# Designing a minibinder against an SRPBCC family protein

Target, an SRPBCC family protein: MQVAENFVTSAEPAIVWKVLADVERWHEWTPTVLEIKPLGNSGMVVGARYRVVQPRLRPAVYQVTECVPDRRFTWVQRFPGAAMVADHRITQREASTEVELSFSSSGLLGNIVGKVFSRLITNYVRTEARSLKHRCESGI

Starting binder: MKDKEFMEALKILAEFADKHPDSLENEKYQELLMDLAASGSEEALGELIKFLYETNPNFRKFIKKLKQ

Folding the sequences together gives this model.
């Protein structure tokens, strides 16, 4: 299962990145996050692990597997029979910035979860994208 | 451990979910599935399968067909 949401903003890539990479403050701008805390040293770097708490979902641990400042980061939750991948991409266009948020699930258990919770996951990715756009454009 | 048995049980559950997606809209199944997703444990998978077998006629019928 895969879900993606895109938006375009006048905010510069560095501004979008500053909001996205500061994952401990996501609870301030998206209702899809109750809490994100590091399980070690804080910071957006490959290998960093975060405990993510969202409404109606169990707490999950995500580990950063890719990080390119101002451009993208990816983090992954793994358990037997499943991989859950969240990807965050920032692309500079001529007069604007394009942002894509995506979530995918794979493996036998990941496919079951993706099928059963597809409406909830789709709603969360969409809400997160709208909230991110609002945050980036509000100047805060 | 029973990694082979765990994966076989997941395969059975995945096939059932594919054939009967609406059968899993029950709140209790979703809670047990979330517990399984959070833990990845044999115990959590066993609880979900046991509860499905006890409460879901489509799942019982599906399991019986697999034995044939």
């Amino acid at each position: 299962m895969q879900v993606a949401e895109n938006f375009v903003t006048s905010a510069e890539p560095a501004i979008v990145w500053k909001v996205l990479a500061d994952v401990e403050r996501w609870h301030e701008w998206t209702p899809t996050v109750l809490e994100i805390k590091p399980l070690g040293n804080s910071g957006m770097v490959v290998g960093a692990r975060y405990r993510v708490v969202q409404p109606r979902l169990r707490p999950a641990v995500y580990q950063v597997t890719e990080c390119v400042p101002d451009r993208r980061f990816t983090w992954v939750q793994r358990f037997p029979g499943a991989a859950m991948v969240a990807d965050h991409r920032i692309t500079q266009r001529e007069a604007s910035t394009e942002v894509e948020l995506s979530f995918s699930s794979s493996g036998l258990l990941g496919n079951i979860v993706g099928k059963v919770f597809s409406r909830l996951i789709t709603n969360y990715v969409r809400t997160e994208a709208r909230s991110l756009k609002h945050r980036c454009e509000s100047g805060i | 451990m029973k990694d082979k048995e765990f994966m076989e049980a997941l395969k059975i559950l995945a096939e059932f979910a594919d054939k009967h997606p609406d059968s899993l809209e029950n709140e209790k199944y979703q809670e047990l599935l979330m517990d399984l997703a959070a833990s990845g444990s044999e115990e959590a998978l066993g609880e979900l399968i046991k509860f499905l077998y006890e409460t879901n006629p489509n799942f019982r019928k599906f399991i019986k067909k697999l034995k044939q």

All structures and outcomes here are computed predictions of the binding interface, not measurements.

## Design 1

Q: What does aspartate in place of the binder's Glu31, in helix 3, do?

A: Predicted affinity is about the same. Both side chains are acidic and only graze the target's Arg58. The starting design remains the current lead.

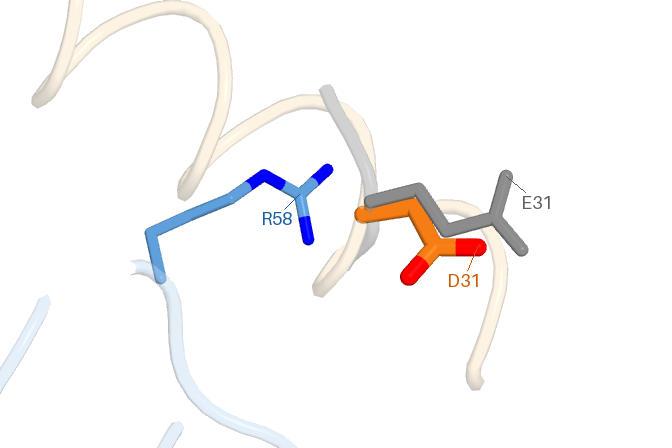
Aspartate in place of Glu31 beside Arg58, with the old side chain gray, the new one orange and target residues blue. Throughout, dashed lines are the polar contacts of just the one model drawn; a bond that most other predictions lack is treated as absent in the text.

## Design 2

Q: What about methionine in place of Glu31?

A: Computed binding goes down. The variant cannot be placed reliably on the target, so its contacts are unknown. Losing a negative charge near target Arg58 may be the cost.

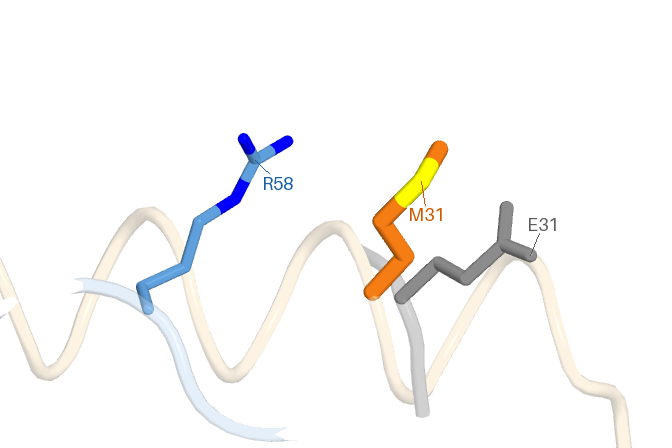
Methionine in place of Glu31, with target Arg58.

## Design 3

Q: How does the binder fare with phenylalanine in place of both Ala14 (helix 1) and Asp35, and tyrosine in place of Gln30 (both helix 3)?

A: It ranks far lower, and its position on the target is uncertain. In the current lead, Ala14 nestles against target Leu108 and Ile112, Gln30 meets Val116, and Asp35 forms a salt bridge with Arg58. Bulky rings may crowd the interface, and phenylalanine cannot keep that bridge.

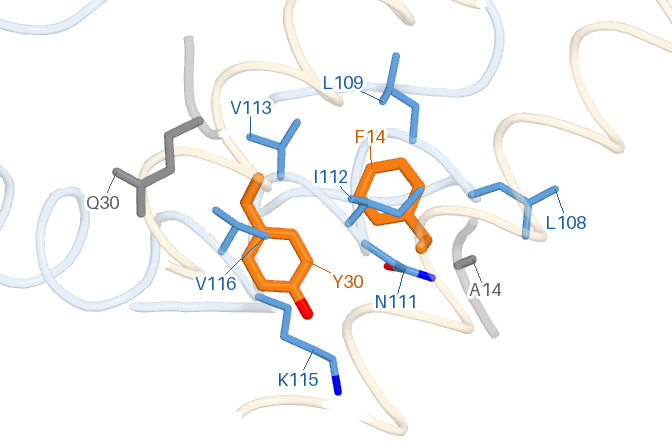
Phenylalanine in place of Ala14 and tyrosine in place of Gln30, overlaid on the earlier design's pose near target Leu108, Ile112 and Val116.

## Design 4

Q: What follows from valine in place of both Ala17 (helix 1) and Ala37 (helix 3), with aspartate in place of Glu25 (helix 2)?

A: Predicted affinity is higher, making this the current lead. Val17 rests against target Lys115, which alanine only brushed. Val37 keeps target Phe79 and also reaches Leu109. Position 25 has no stable contact either way, while binder Glu31 gains a backbone hydrogen bond to target Arg58. The valines plausibly fill spare room, though no substitution is tested alone.

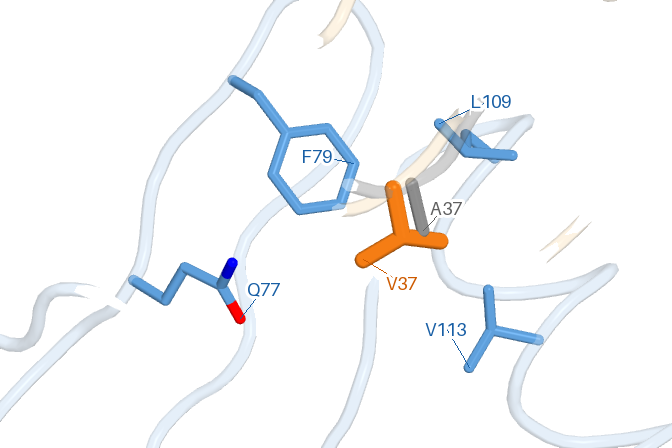
Valine in place of Ala37, with target Phe79 and Leu109.

## Design 5

Q: What happens with methionine in place of both Leu13 and Gln30, lysine in place of Glu31 and valine in place of Leu36?

A: This is a poorer predicted binder. In helix 1, Met13 loosens leucine's contact with target Ile112. In helix 3, Lys31 loses the hydrogen bond to target Arg58, while Met30 still meets Val116 and Phe117, and Val36 still meets Leu109. Looser packing and the charge reversal are both suspects.

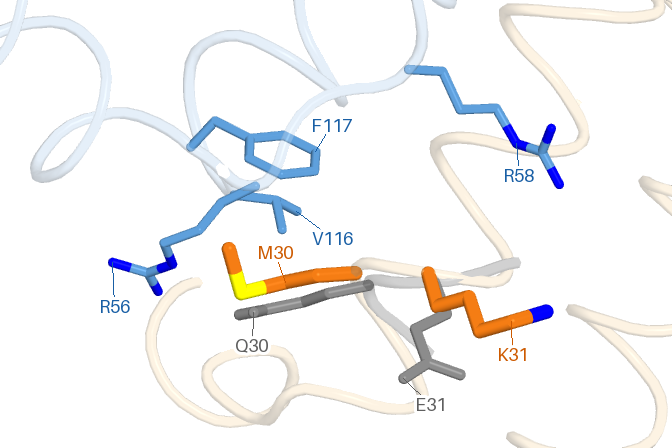
Methionine in place of Gln30 and lysine in place of Glu31, with target Arg58, Val116 and Phe117.

## Design 6

Q: What does tyrosine in place of Asn56, in a binder loop, do?

A: Computed binding goes down sharply. Neither side chain holds a contact with the target, yet binder Phe6 loses target Pro80 and Glu31 loses its bond to Arg58. The effect seems indirect, and the contacts do not reveal its cause.

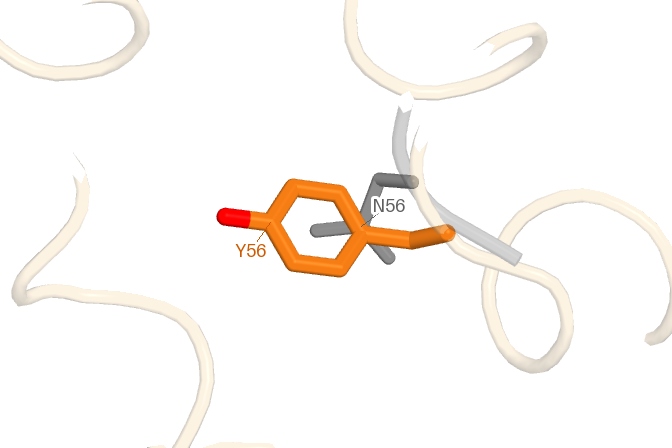
Tyrosine in place of Asn56, with no target residue close enough to draw.

## Design 7

Q: How does tyrosine in place of Glu31 compare?

A: It ranks lower. The backbone hydrogen bond to target Arg58 disappears, and the ring finds no lasting partner. As with methionine, the result suggests that an acid suits this spot near the positive arginine.

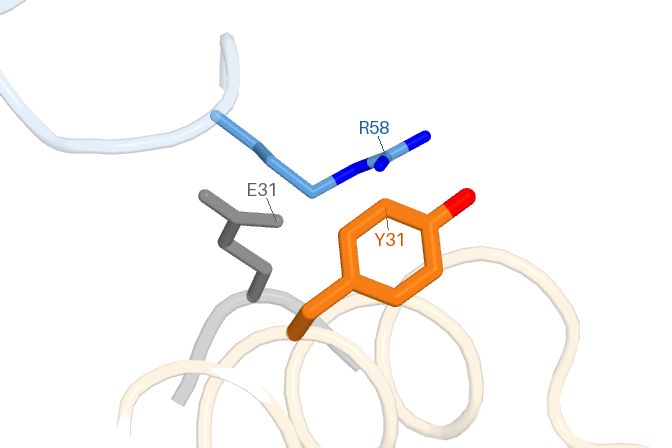
Tyrosine in place of Glu31, with target Arg58.

## Design 8

Q: What comes of aspartate in place of Ala38, in helix 3?

A: Computed binding goes up, and this becomes the current lead. Alanine simply lay against target Arg58, whereas aspartate forms a salt bridge with it. That pairing apparently outweighs the packing lost by binder Phe6, Met7 and Leu33 against target Pro80, Gly81 and Phe117, respectively.

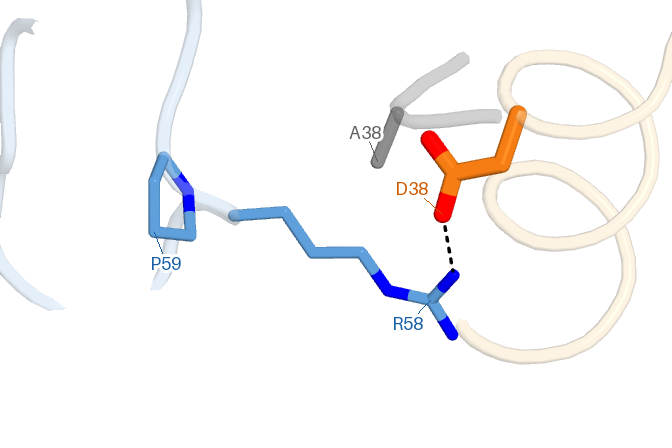
Aspartate in place of Ala38, with target Arg58 and Pro59.

## Design 9

Q: What about glutamate in place of Asp22 and asparagine in place of Leu24 (helix 2), plus serine in place of Gly40 (a loop)?

A: The ranking is essentially unchanged. Glu22 gives up a faint contact with target Arg119. Asn24 stays against target Val116 and hydrogen-bonds to the Lys115 backbone, and Ser40 settles more closely on Pro80. Binder Tyr29, Gln30 and Leu33 also gain contacts, but these bring no clear benefit, and the substitutions are not kept.

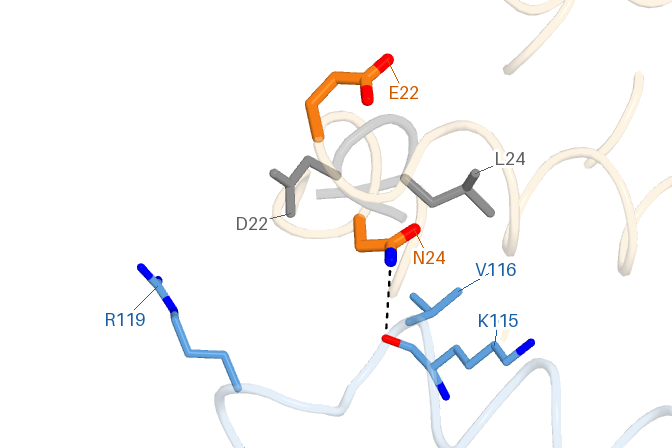
Asparagine in place of Leu24 and glutamate in place of Asp22, with target Lys115, Val116 and Arg119.

## Design 10

Q: What is the effect of isoleucine in place of Leu10 (helix 1), methionine in place of Asp22 and lysine in place of Asp35?

A: Predicted affinity is much lower. Ile10 still touches target Leu108, but Met22 leaves Arg119 and Lys35 loses the salt bridge to Arg58. Binder Glu31 and Leu36 also lose their contacts, although Gln30 gains a hydrogen bond. Replacing an acid with a base near the arginine is a likely contributor.

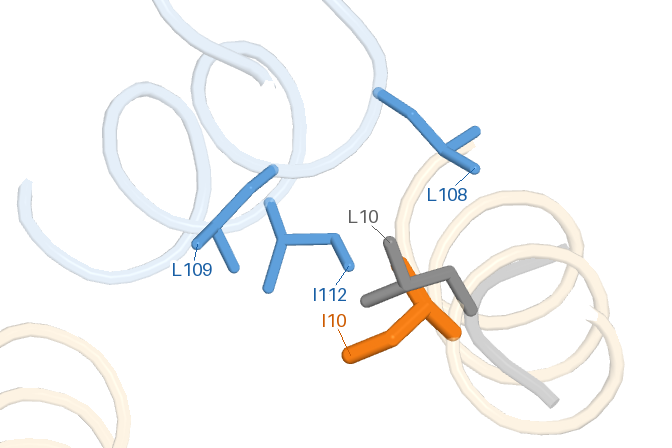
Isoleucine in place of Leu10, with target Leu108, Leu109 and Ile112.

## Design 11

Q: What happens with isoleucine in place of both Leu10 and Val37, serine in place of Lys11 (helix 1) and lysine in place of Glu31?

A: The design ranks far lower, with no dependable binding position. In the current lead, these positions engage target Leu108, Leu109, Phe79 and Arg58. Which disturbance matters most is unclear.

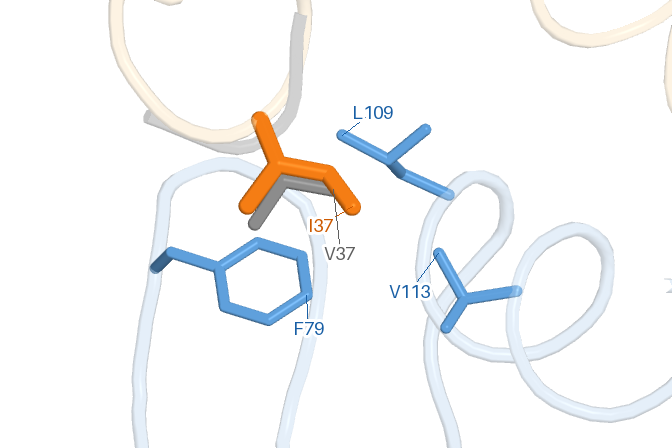
Isoleucine in place of Val37, with target Phe79, Leu109 and Val113.

## Design 12

Q: How do glutamate in place of Lys11, phenylalanine in place of Asp22, lysine in place of Glu31 and serine in place of Leu36 fare together?

A: They make a poorer predicted binder. Glu11 only skims target Leu108, small polar Ser36 loses Leu109, and Lys31 trades the hydrogen bond for a like charge near Arg58. Phe22 does lie against target Arg119, and binder Val17, Asp25 and Gln30 gain contacts, but lost packing and repulsion probably dominate.

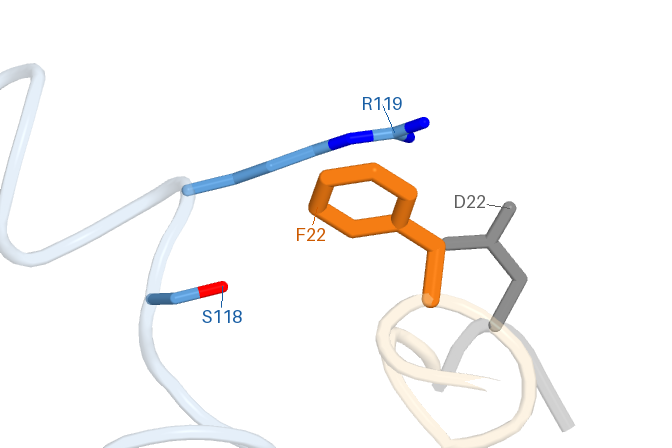
Phenylalanine in place of Asp22, with target Ser118 and Arg119.

## Design 13

Q: What does valine in place of Ile63, in helix 5, do?

A: Computed binding hardly moves, so the current lead stands. Neither side chain engages the target, and the two are chemically similar.

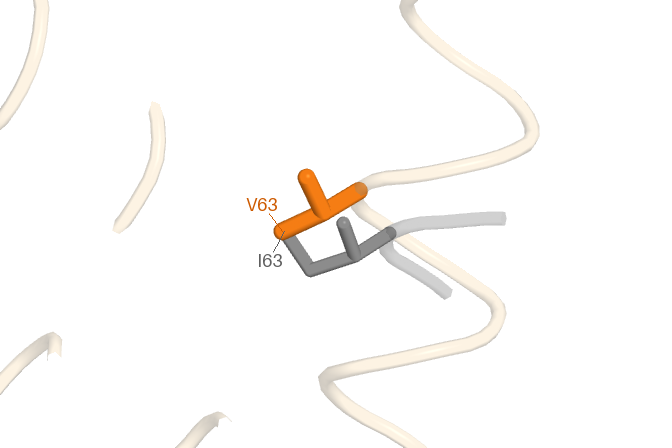
Valine in place of Ile63, with no target residue near enough to show.

## Design 14

Q: What follows from methionine in place of Leu10, glutamate in place of Asp22, glutamine in place of Met34 (helix 3) and alanine in place of Val37?

A: Predicted affinity is lower. Met10 adds target Leu109 to its Leu108 contact. Gln34 keeps methionine's contacts with target Arg58 and Phe117 and hydrogen-bonds to the Arg58 backbone. However, Glu22 leaves Arg119, and Ala37 retains Phe79 but loses Leu109. Undoing the earlier valine may leave a gap.

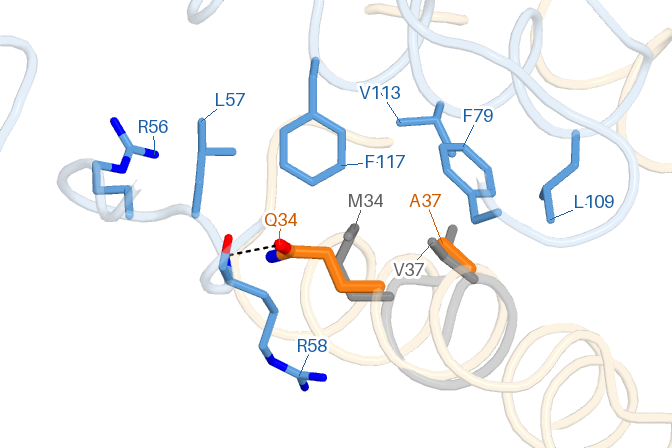
Glutamine in place of Met34 and alanine in place of Val37, with target Arg58, Phe79, Leu109 and Phe117.

## Design 15

Q: What about glutamate in place of Asp22, methionine in place of Leu33 (helix 3) and phenylalanine in place of Met34?

A: Computed binding goes down steeply. Met33 keeps target Ile112 and Val113 but loses Val116, while Phe34 adds Leu57 to its Arg58 and Phe117 contacts. Glu22 again leaves Arg119, as it did without a net penalty in design 9, so a poorer fit along helix 3 seems the likelier cause.

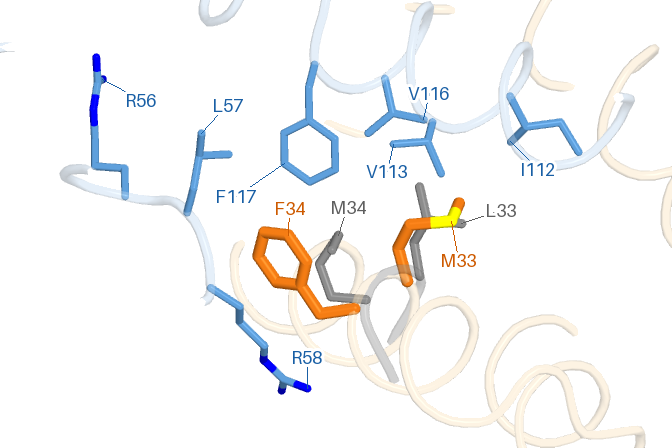
Methionine in place of Leu33 and phenylalanine in place of Met34, with target Leu57, Arg58, Val116 and Phe117.

## Design 16

Q: What comes of arginine in place of Lys11, asparagine in place of Leu24, phenylalanine in place of Tyr29 (helix 3) and glutamine in place of Met34?

A: The design ranks higher and becomes the current lead. Arg11 and Asn24 preserve the contacts with target Leu108 and Val116, and Phe29 now meets Val116, which tyrosine did not steadily reach. Gln34 keeps its packing and adds the hydrogen bond to the Arg58 backbone, while binder Leu33 regains target Phe117. Asn24 and Gln34 each appeared earlier in designs that did not improve, so the credit belongs to the combination.

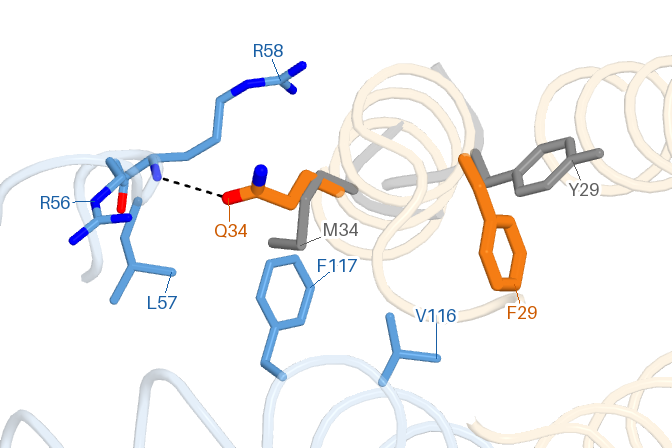
Glutamine in place of Met34 and phenylalanine in place of Tyr29, with target Arg58, Val116 and Phe117.

## What this target wants from a binder

Design 16 is the best overall, carrying the substitutions from designs 4, 8 and 16. It is a far better predicted binder than the start, with a confidently modelled interface.

Final binder: MKDKEFMEALRILAEFVDKHPDSNDNEKFQELLQDLVDSGSEEALGELIKFLYETNPNFRKFIKKLKQ

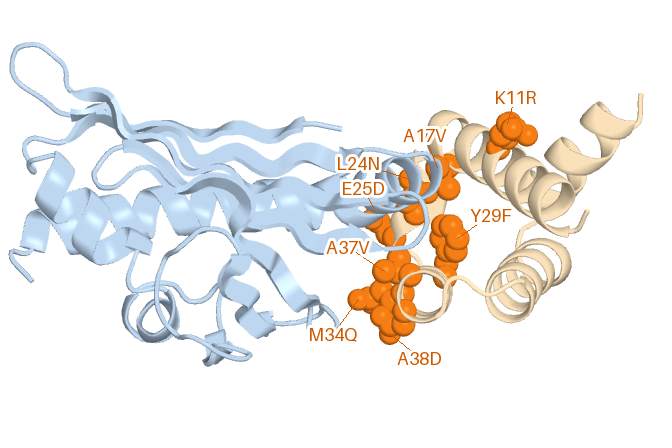
The final complex, with the target pale blue, the binder pale orange and side chains that differ from the start as orange spheres.

The predictions favor close nonpolar packing along the target's helical stretch from Leu108 to Phe117. Binder Leu10, Leu13, Ala14, Val17, Phe29, Leu33 and Leu36 supply it, with Val37 against target Phe79. Binder Arg11, Asn24 and Gln30 also lie against this surface.

They also favor acids facing the target's positive residues. Binder Asp35 and Asp38 form salt bridges with Arg58, Asp18 with Lys115, and Asp25 with Arg119. Near Arg58, an acid suits binder position 31, and glutamine at 34 combines packing with a hydrogen bond. Asp38 has the clearest support, because it improves the ranking alone.

The predictions argue against removing the acid at binder position 31, and against tyrosine at 56 despite its distance from the target. Less certainly, since these substitutions come in groups, they disfavor losing Asp35, adding bulky rings at 14, 30 or 34, and shrinking the side chains at 36 or 37.